Interviewer: The target is an Ltp family lipoprotein from the Terrabacteria group, possibly just one domain of it. Its site spans several helices and the adjoining loops, and the binder is an antibody Fv.

The target sequence is: MANLPTEYKSALNKAYAYSEKMAMSKMGLYNQLTSEYGEKFSPEAAQYAIDNVKADWNSNTLIKARKYQDSMSMSPEAIRDQLTSEYGEKFTQEEADYAIQNLN

The starting binder is: VH: EVQLVESGGGLVKPGGSLKLSCAASGFTFGSYTMSWVRQSPEKRLEWVAEVKNHIGFTYYPDTLTGRFTISRDNAKNTLYLEMTSLRSEDTAMYYCASEKAGIYYWGQGTLVTVSA VL: DIVMTQSPSSLAVSVGEKVTMSCRSSQSLLDKYNNGDLLAWFQQKPGQSPKMLIYWADERKSGVPDRFTGSGSGTDFTLTISSVQAEDLAVYYCKQNLNGQTFGGGTKLEIK

Folding the sequences together gives this model.
Amino acid sequence: MANLPTEYKSALNKAYAYSEKMAMSKMGLYNQLTSEYGEKFSPEAAQYAIDNVKADWNSNTLIKARKYQDSMSMSPEAIRDQLTSEYGEKFTQEEADYAIQNLN
Amino acid sequence: EVQLVESGGGLVKPGGSLKLSCAASGFTFGSYTMSWVRQSPEKRLEWVAEVKNHIGFTYYPDTLTGRFTISRDNAKNTLYLEMTSLRSEDTAMYYCASEKAGIYYWGQGTLVTVSA
Amino acid sequence: DIVMTQSPSSLAVSVGEKVTMSCRSSQSLLDKYNNGDLLAWFQQKPGQSPKMLIYWADERKSGVPDRFTGSGSGTDFTLTISSVQAEDLAVYYCKQNLNGQTFGGGTKLEIK
């Protein structure tokens, strides 16, 4: 962390916040960090952040799946679609498989 | 540049109907939850409808029953609010809002005045 | 149905002073799935639409000056402006997003 540019540090801090507070996917996180709508970090700062954030992507996927099931009464198949869609959460198919297998 | 531009407001008599539109640009519209929020002349803010991204479930506050319908056309990057059976208490500035991952943007607003 | 209560309803301060305003919810805003409080702060300057300052109770939106700080958890939340500037004249609203959306009644900040 010594000599790290401030923008990279800020991007990493935001990455932890999004991962922990929103259970985001890795790809969703990158897009949120770089988006003009979102945090507007440089691609380089966002790439550093997603490479260094210590997140459990499978756990995030399961957390999101449980929220969709409990809060929106979604079926497992609808949840899989929402988790993996480019207009949804952008989790990988493997992460969605993990989440569905561990869903109540 | 993120832009949300509402239109369709105006003066309408009680019992009338209006359909509001919100043109969105500068972001991938289909990935965002979209909402309508109104502000009364007394400056109170009230959420009136939302439609989720992707699958597109709609939600309304319990206090608004059956008179307002939110919809979205992702191909046209446009959000709609259909209002029927309008009453004087519906007089407000109507804002389009977008949300993703905690970040929230507001449009400029369109004024709806319900008066005899 | 979550009720949001803001206080004070208005206050007036001089440029450079510290301002603190409160937002309380009728139930905890902690999202049990994500360990975050689903509370946001918005600023509405005269004649303008609202704009976001803070999300998740304490995360500053990019571009918001660091004199704005959100804090609190559960049911009690605070917005602090460490050194008020003339351009901070506005009404400040909090909003919950745990179940639907509910706004507080606002706190009007005036500059002496």

How do they meet?

Designer: All the structures and effects here come from computation, not from experimental measurement. Numbering runs sequentially along each chain rather than following an antibody scheme. The heavy chain surrounds target Tyr37, largely with CDR-H1 and CDR-H3, and also covers the stretch from target Met72 to Tyr87. The light chain faces target Lys14 through Met22 and reaches target Arg66, Lys67 and Asp70. Each variant is compared with the parent, meaning the best design so far.

Interviewer: What would you expect from light-chain Tyr33→Met?

Designer: Expect much weaker binding, likely. In the parent, this CDR-L1 tyrosine rests against target Arg66, Lys67 and Asp70 and hydrogen-bonds to that aspartate. The variant has no reliable modelled placement, so its contacts are unknown. I infer that a flexible methionine is a poor substitute for the flat ring. The parent stays.

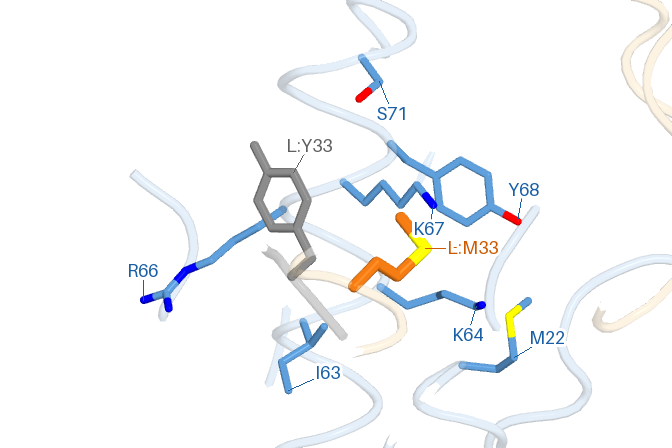
Light-chain Tyr33→Met is laid onto the parent's pose near target Arg66 and Lys67, with the old side chain gray, the new one orange and target residues blue. These views use one predicted model apiece and draw its polar contacts as dashes; the discussion ignores those that don't recur across predictions.

Interviewer: I'm worried heavy-chain Ala101→Leu with Ile103→Glu might wreck binding. Should I be?

Designer: Yes, binding is predicted to worsen sharply. In CDR-H3, the alanine tucks against target Tyr18, Met24 and Gln32, and the isoleucine lies on target Tyr37 and Gly38. No trustworthy complex emerges for the variant. Leucine may crowd its space, or glutamate may bury a charge, but I can't separate the effects. Neither is kept.

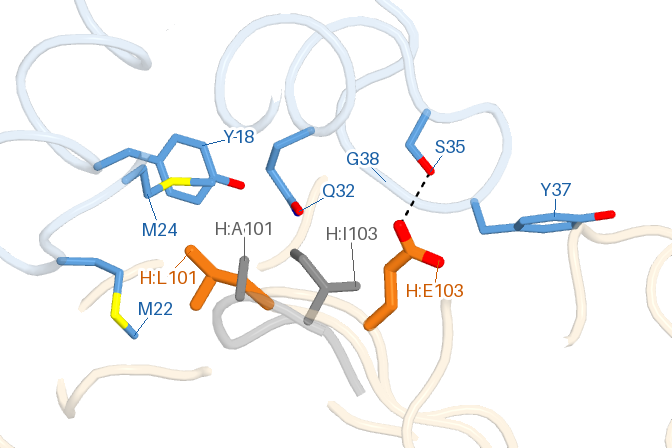
Heavy-chain Ala101→Leu and Ile103→Glu are shown with target Tyr18, Met24, Gln32, Tyr37 and Gly38.

Interviewer: Is heavy-chain Tyr105→Trp with light-chain Asn34→Asp tolerated without loss of affinity?

Designer: Yes, with predicted affinity about unchanged. Like the tyrosine, tryptophan leans on target Tyr37 and hydrogen-bonds to its backbone. Aspartate, close to asparagine in shape, still touches target Lys21 and Met22. Elsewhere, heavy-chain His54 trades a hydrogen bond with target Asp81 for one with Gln82, among other shifts. With no clear gain, the parent stays.

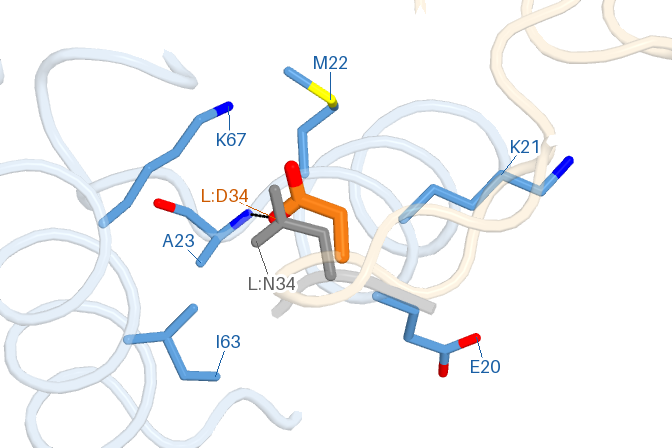
Light-chain Asn34→Asp is shown with target Glu20, Lys21 and Met22.

Interviewer: Which direction does affinity move with heavy-chain Ala101→Thr and light-chain Tyr55→Gln?

Designer: Steeply downward, in the prediction. The parent's framework tyrosine hydrogen-bonds to target Lys14, Tyr18 and Glu39 and also sits against Tyr18. Glutamine may lack the reach and rigidity for that, while branched threonine may be too bulky for the alanine's niche. Both are guesses, because the variant's position on the target is uncertain. The changes are dropped.

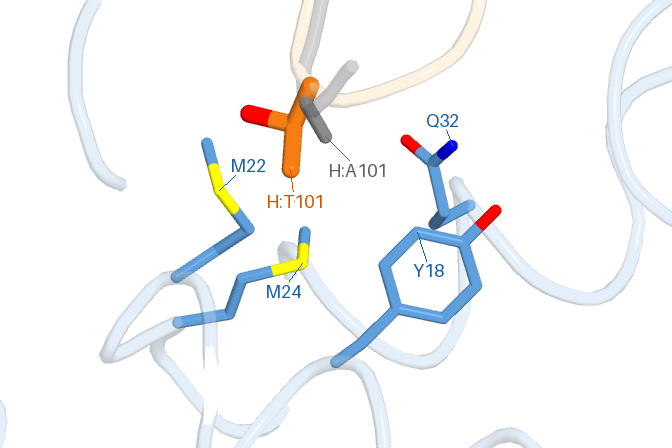
Heavy-chain Ala101→Thr is shown among target Tyr18, Met22, Met24 and Gln32.

Interviewer: Does heavy-chain Gly30→Arg make this a better binder?

Designer: Yes, it is predicted to. This CDR-H1 glycine only grazes target Tyr87, whereas arginine lies against it. A long side chain with a flat, charged tip suits an aromatic neighbour, which plausibly explains the gain. Hydrogen bonds also appear from heavy-chain Asn53 to target Gln82 and from heavy-chain Lys100 to target Asn31. This variant becomes the parent.

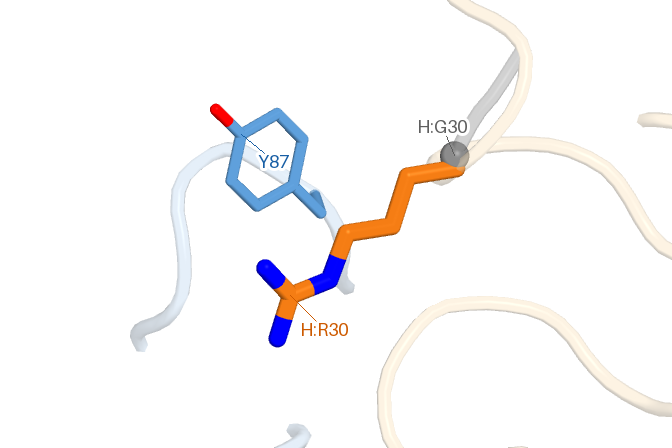
Heavy-chain Gly30→Arg is shown beside target Tyr87.

Interviewer: Does the variant with heavy-chain Tyr105→Trp and light-chain Tyr33→Phe bind more tightly than the new parent?

Designer: No, about as tightly, as modelled. Tryptophan again preserves the contacts with target Tyr37. Phenylalanine still lies along target Arg66, Lys67 and Asp70, but has no hydroxyl to bond with the aspartate. Meanwhile, light-chain Lys32 gains a salt bridge to target Asp70, and heavy-chain Lys100 loses its bond to target Asn31. Given the methionine result, the ring seems to matter more than the hydroxyl, though the salt bridge may compensate. Neither change is kept.

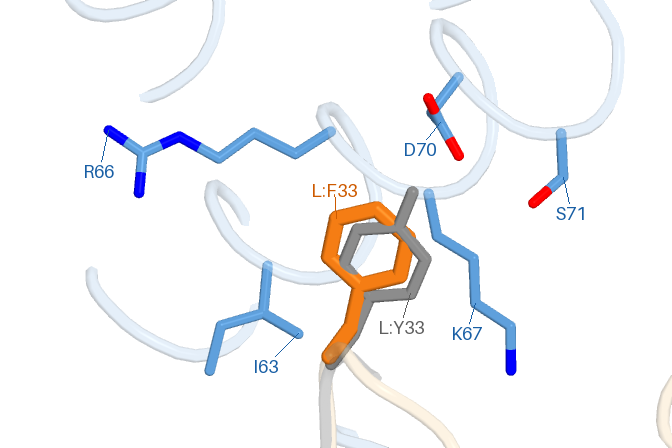
Light-chain Tyr33→Phe is shown with target Arg66, Lys67 and Asp70.

Interviewer: What would you expect if heavy-chain Tyr59→Leu were applied?

Designer: Expect weaker binding, likely. This CDR-H2 tyrosine touches target Met72, and leucine holds no lasting contact with the target. Aromatic rings pair well with methionine, and leucine, though hydrophobic, is probably too short to reach. The tyrosine stays.

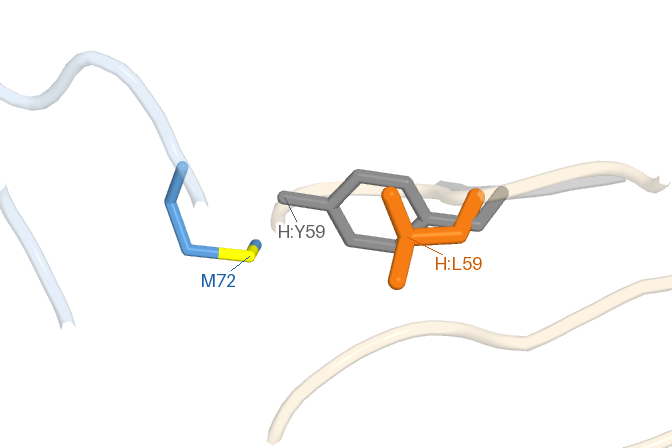
Heavy-chain Tyr59→Leu is shown with target Met72.

Interviewer: Should I worry about combining heavy-chain Gly102→Ser with light-chain Asn34→Thr and Glu59→Tyr?

Designer: No, that is predicted to enhance binding. The serine, like the glycine, only brushes target Met22. Where asparagine touches target Lys21 and Met22, threonine concentrates on Lys21 and hydrogen-bonds to its backbone. In CDR-L2, the glutamate's salt bridges to target Lys14 and Lys21 give way to a tyrosine resting on Ala17 and Lys21.

Other losses include the salt bridge from light-chain Asp58 to target Lys21 and the hydrogen bond from light-chain Tyr55 to target Tyr18. Fitting closely around that lysine may be worth more than pairing its charge, but no single change can take the credit. All three enter the parent.

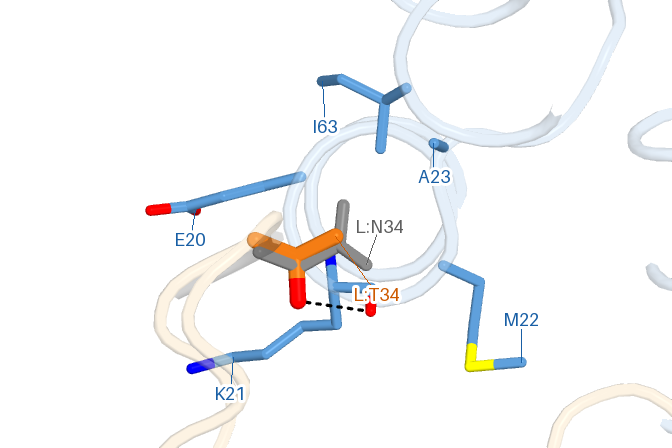
Light-chain Asn34→Thr is shown with target Glu20, Lys21 and Met22.

Interviewer: Is heavy-chain Tyr105→His, together with light-chain Asp31→Phe and Tyr59→Phe, tolerated?

Designer: No, much of the predicted affinity is lost, and the variant finds no dependable binding arrangement. Phenylalanine can't reproduce the salt bridge from light-chain Asp31 to target Lys67. Histidine offers target Tyr37 a smaller ring, and light-chain position 59 loses its hydroxyl. I suspect the salt bridge, but any of these could contribute. The parent stays.

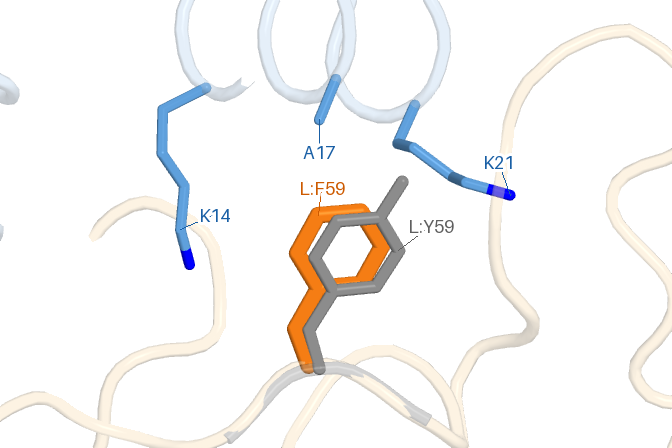
Light-chain Tyr59→Phe is laid onto the parent's pose near target Lys14, Ala17 and Lys21.

Interviewer: Which way does affinity move with light-chain Asn35→Ser?

Designer: Nowhere much; the computed affinity stays put. This CDR-L1 asparagine merely skims target Lys21, and serine makes similarly faint contact with target Glu20 and Lys21. Swapping small polar residues at the rim probably leaves little to gain or lose. The change isn't carried forward.

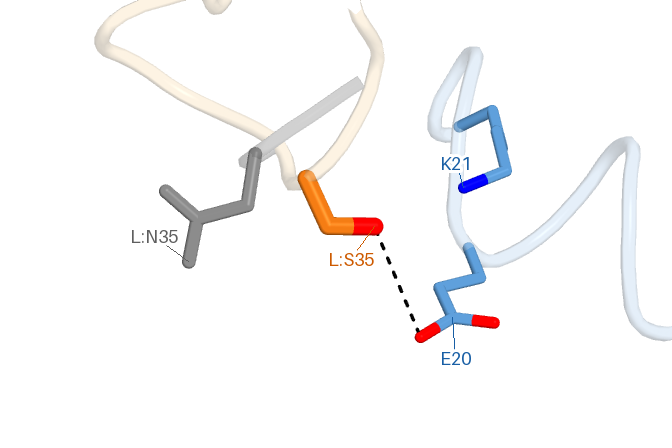
Light-chain Asn35→Ser is shown near target Glu20 and Lys21.

Interviewer: Do heavy-chain Tyr32→Glu and Ser98→Arg make a better binder?

Designer: No, a far worse one, by prediction. In the parent, the tyrosine sits against target Tyr37, and the serine hydrogen-bonds to that residue through both backbone and side chain. Glutamate makes no stable contact, and arginine touches target Tyr37 without those bonds. Heavy-chain Glu99 and Ile103 also lose their backbone bonds to it. The bulky arginine, the missing ring or both probably disrupt the pocket, and neither change is kept.

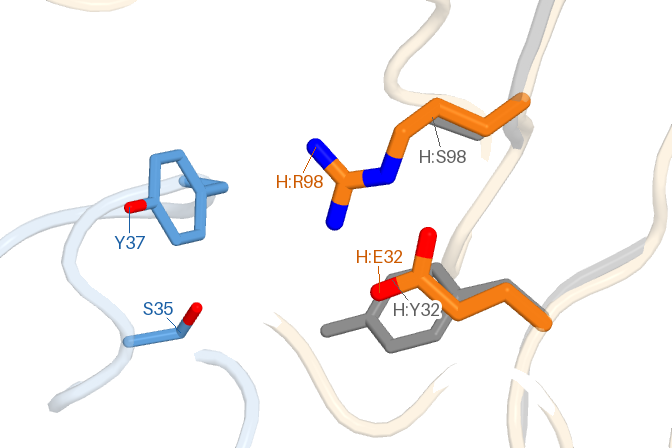
Heavy-chain Ser98→Arg and Tyr32→Glu are shown with target Ser35 and Tyr37.

Interviewer: Does the variant with heavy-chain Ile55→Leu and light-chain Thr34→Ser bind more tightly than the parent?

Designer: No, less tightly, as modelled. The isoleucine contacts target Ala78, Asp81 and Gln82, with a backbone hydrogen bond to Gln82. Leucine touches target Met74 and Gln82 without that bond. Nearby, heavy-chain Asn53 loses bonds to target Gln82 and Tyr87, and heavy-chain His54 switches a bond from target Asp81 to Gln82. Serine keeps the threonine's contacts with target Lys21, so I suspect leucine's different branching unsettles CDR-H2, though this pairing can't prove it. The parent stays.

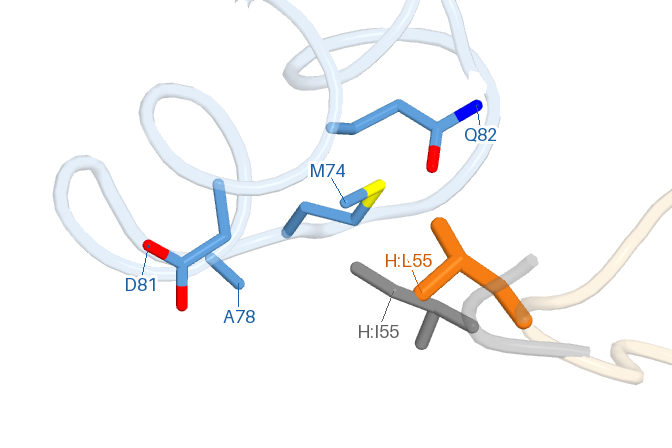
Heavy-chain Ile55→Leu is shown with target Met74, Ala78, Asp81 and Gln82.

Interviewer: What would you expect from light-chain Asp31→Arg, Tyr33→Phe and Tyr55→Gly together?

Designer: Expect far weaker binding, probably. The modelled complex is too uncertain to read, so I reason from the parent. Arginine puts a positive charge where aspartate pairs with target Lys67, and glycine removes the side chain that bonds to target Lys14 and Glu39. The phenylalanine is less suspect, since an earlier variant tolerates it. All three are dropped.

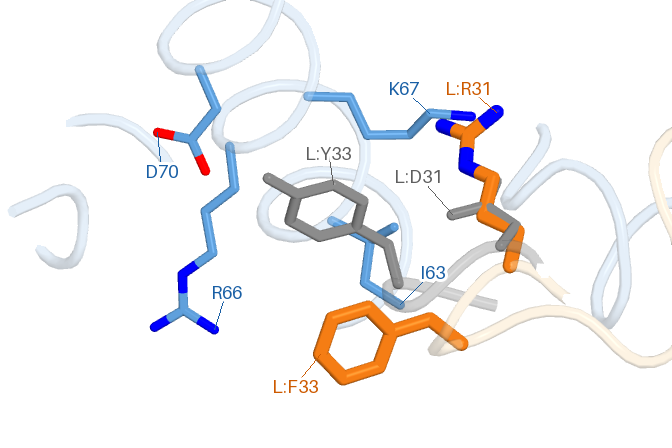
Light-chain Tyr33→Phe and Asp31→Arg are laid onto the parent's pose near target Arg66, Lys67 and Asp70.

Interviewer: I'm worried heavy-chain Tyr32→His with light-chain Gly36→Ala might hurt binding. Should I be?

Designer: No, binding is predicted to improve. Histidine keeps an aromatic ring against target Tyr37, which the earlier glutamate cannot do. In CDR-L1, alanine's methyl group turns a glancing touch on target Lys21 into closer packing. Light-chain Tyr55 also regains its hydrogen bond to target Tyr18. A snugger light-chain fit is a plausible cause, but either change may contribute. Both join the parent.

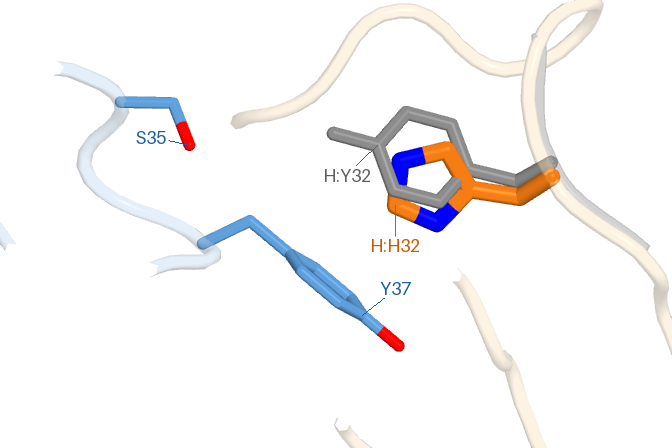
Heavy-chain Tyr32→His is shown with target Ser35 and Tyr37.

Interviewer: In this parent, is light-chain Asn35→Ser tolerated without loss of affinity?

Designer: Yes, with predicted affinity essentially unchanged. Asparagine and serine each scarcely reach target Lys21, which again suggests a peripheral position. The asparagine stays.

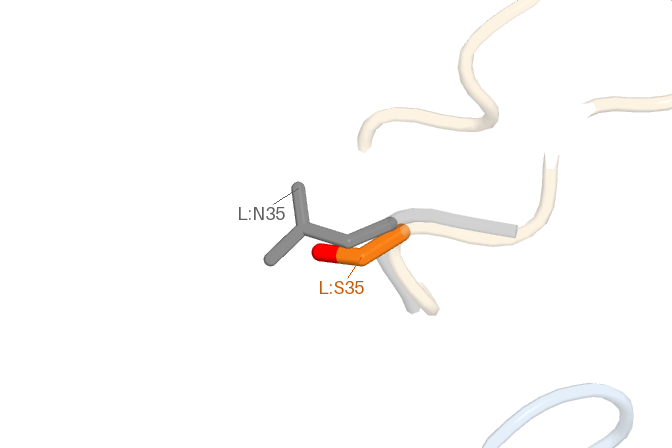
Light-chain Asn35→Ser is shown with no target residue close enough to be drawn.

Interviewer: Which design comes out best overall?

Designer: The one carrying heavy-chain Gly30→Arg, Tyr32→His and Gly102→Ser with light-chain Asn34→Thr, Gly36→Ala and Glu59→Tyr. It is predicted to bind far better than the starting design, with a confidently modelled interface.

Its sequence is: VH: EVQLVESGGGLVKPGGSLKLSCAASGFTFRSHTMSWVRQSPEKRLEWVAEVKNHIGFTYYPDTLTGRFTISRDNAKNTLYLEMTSLRSEDTAMYYCASEKASIYYWGQGTLVTVSA VL: DIVMTQSPSSLAVSVGEKVTMSCRSSQSLLDKYTNADLLAWFQQKPGQSPKMLIYWADYRKSGVPDRFTGSGSGTDFTLTISSVQAEDLAVYYCKQNLNGQTFGGGTKLEIK

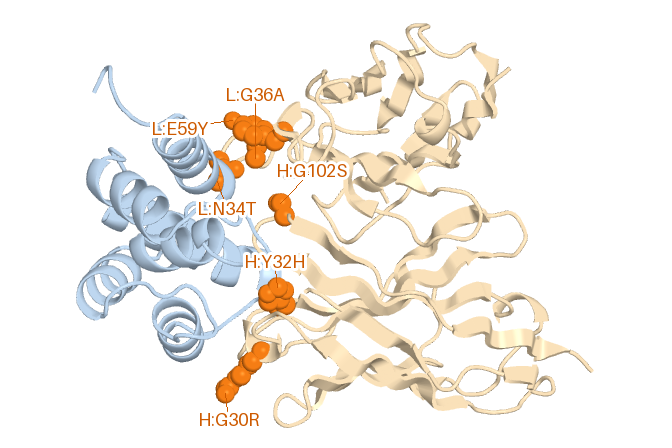
The whole final complex is shown with the target pale blue, the binder pale orange and the side chains that differ from the start as orange spheres.

Interviewer: So what does this target want from a binder?

Designer: The predictions favor a close pocket around target Tyr37, with rings at heavy-chain positions 32 and 105, a small hydrogen-bonding serine at 98 and a hydrophobic isoleucine at 103. Next to it, compact heavy-chain Ala101 fits against target Tyr18, Met24 and Gln32. They also favor heavy-chain Arg30 on target Tyr87, heavy-chain Tyr59 on target Met72, and polar heavy-chain Asn53 and His54 with branched Ile55 around target Gln82.

On the light-chain side, they favor an acid at position 31 facing target Lys67, an aromatic ring at 33, and a tyrosine at 55 bonding to target Lys14, Tyr18 and Glu39. Target Lys21 seems best enclosed by light-chain Thr34, Ala36, Trp56 and Tyr59, even at the cost of salt bridges.

They argue against replacing contacting rings with non-aromatic side chains. More tentatively, because those changes come in combinations, they disfavor enlarging heavy-chain positions 98 and 101, putting new charges beside target Tyr37, and removing the acid that faces target Lys67.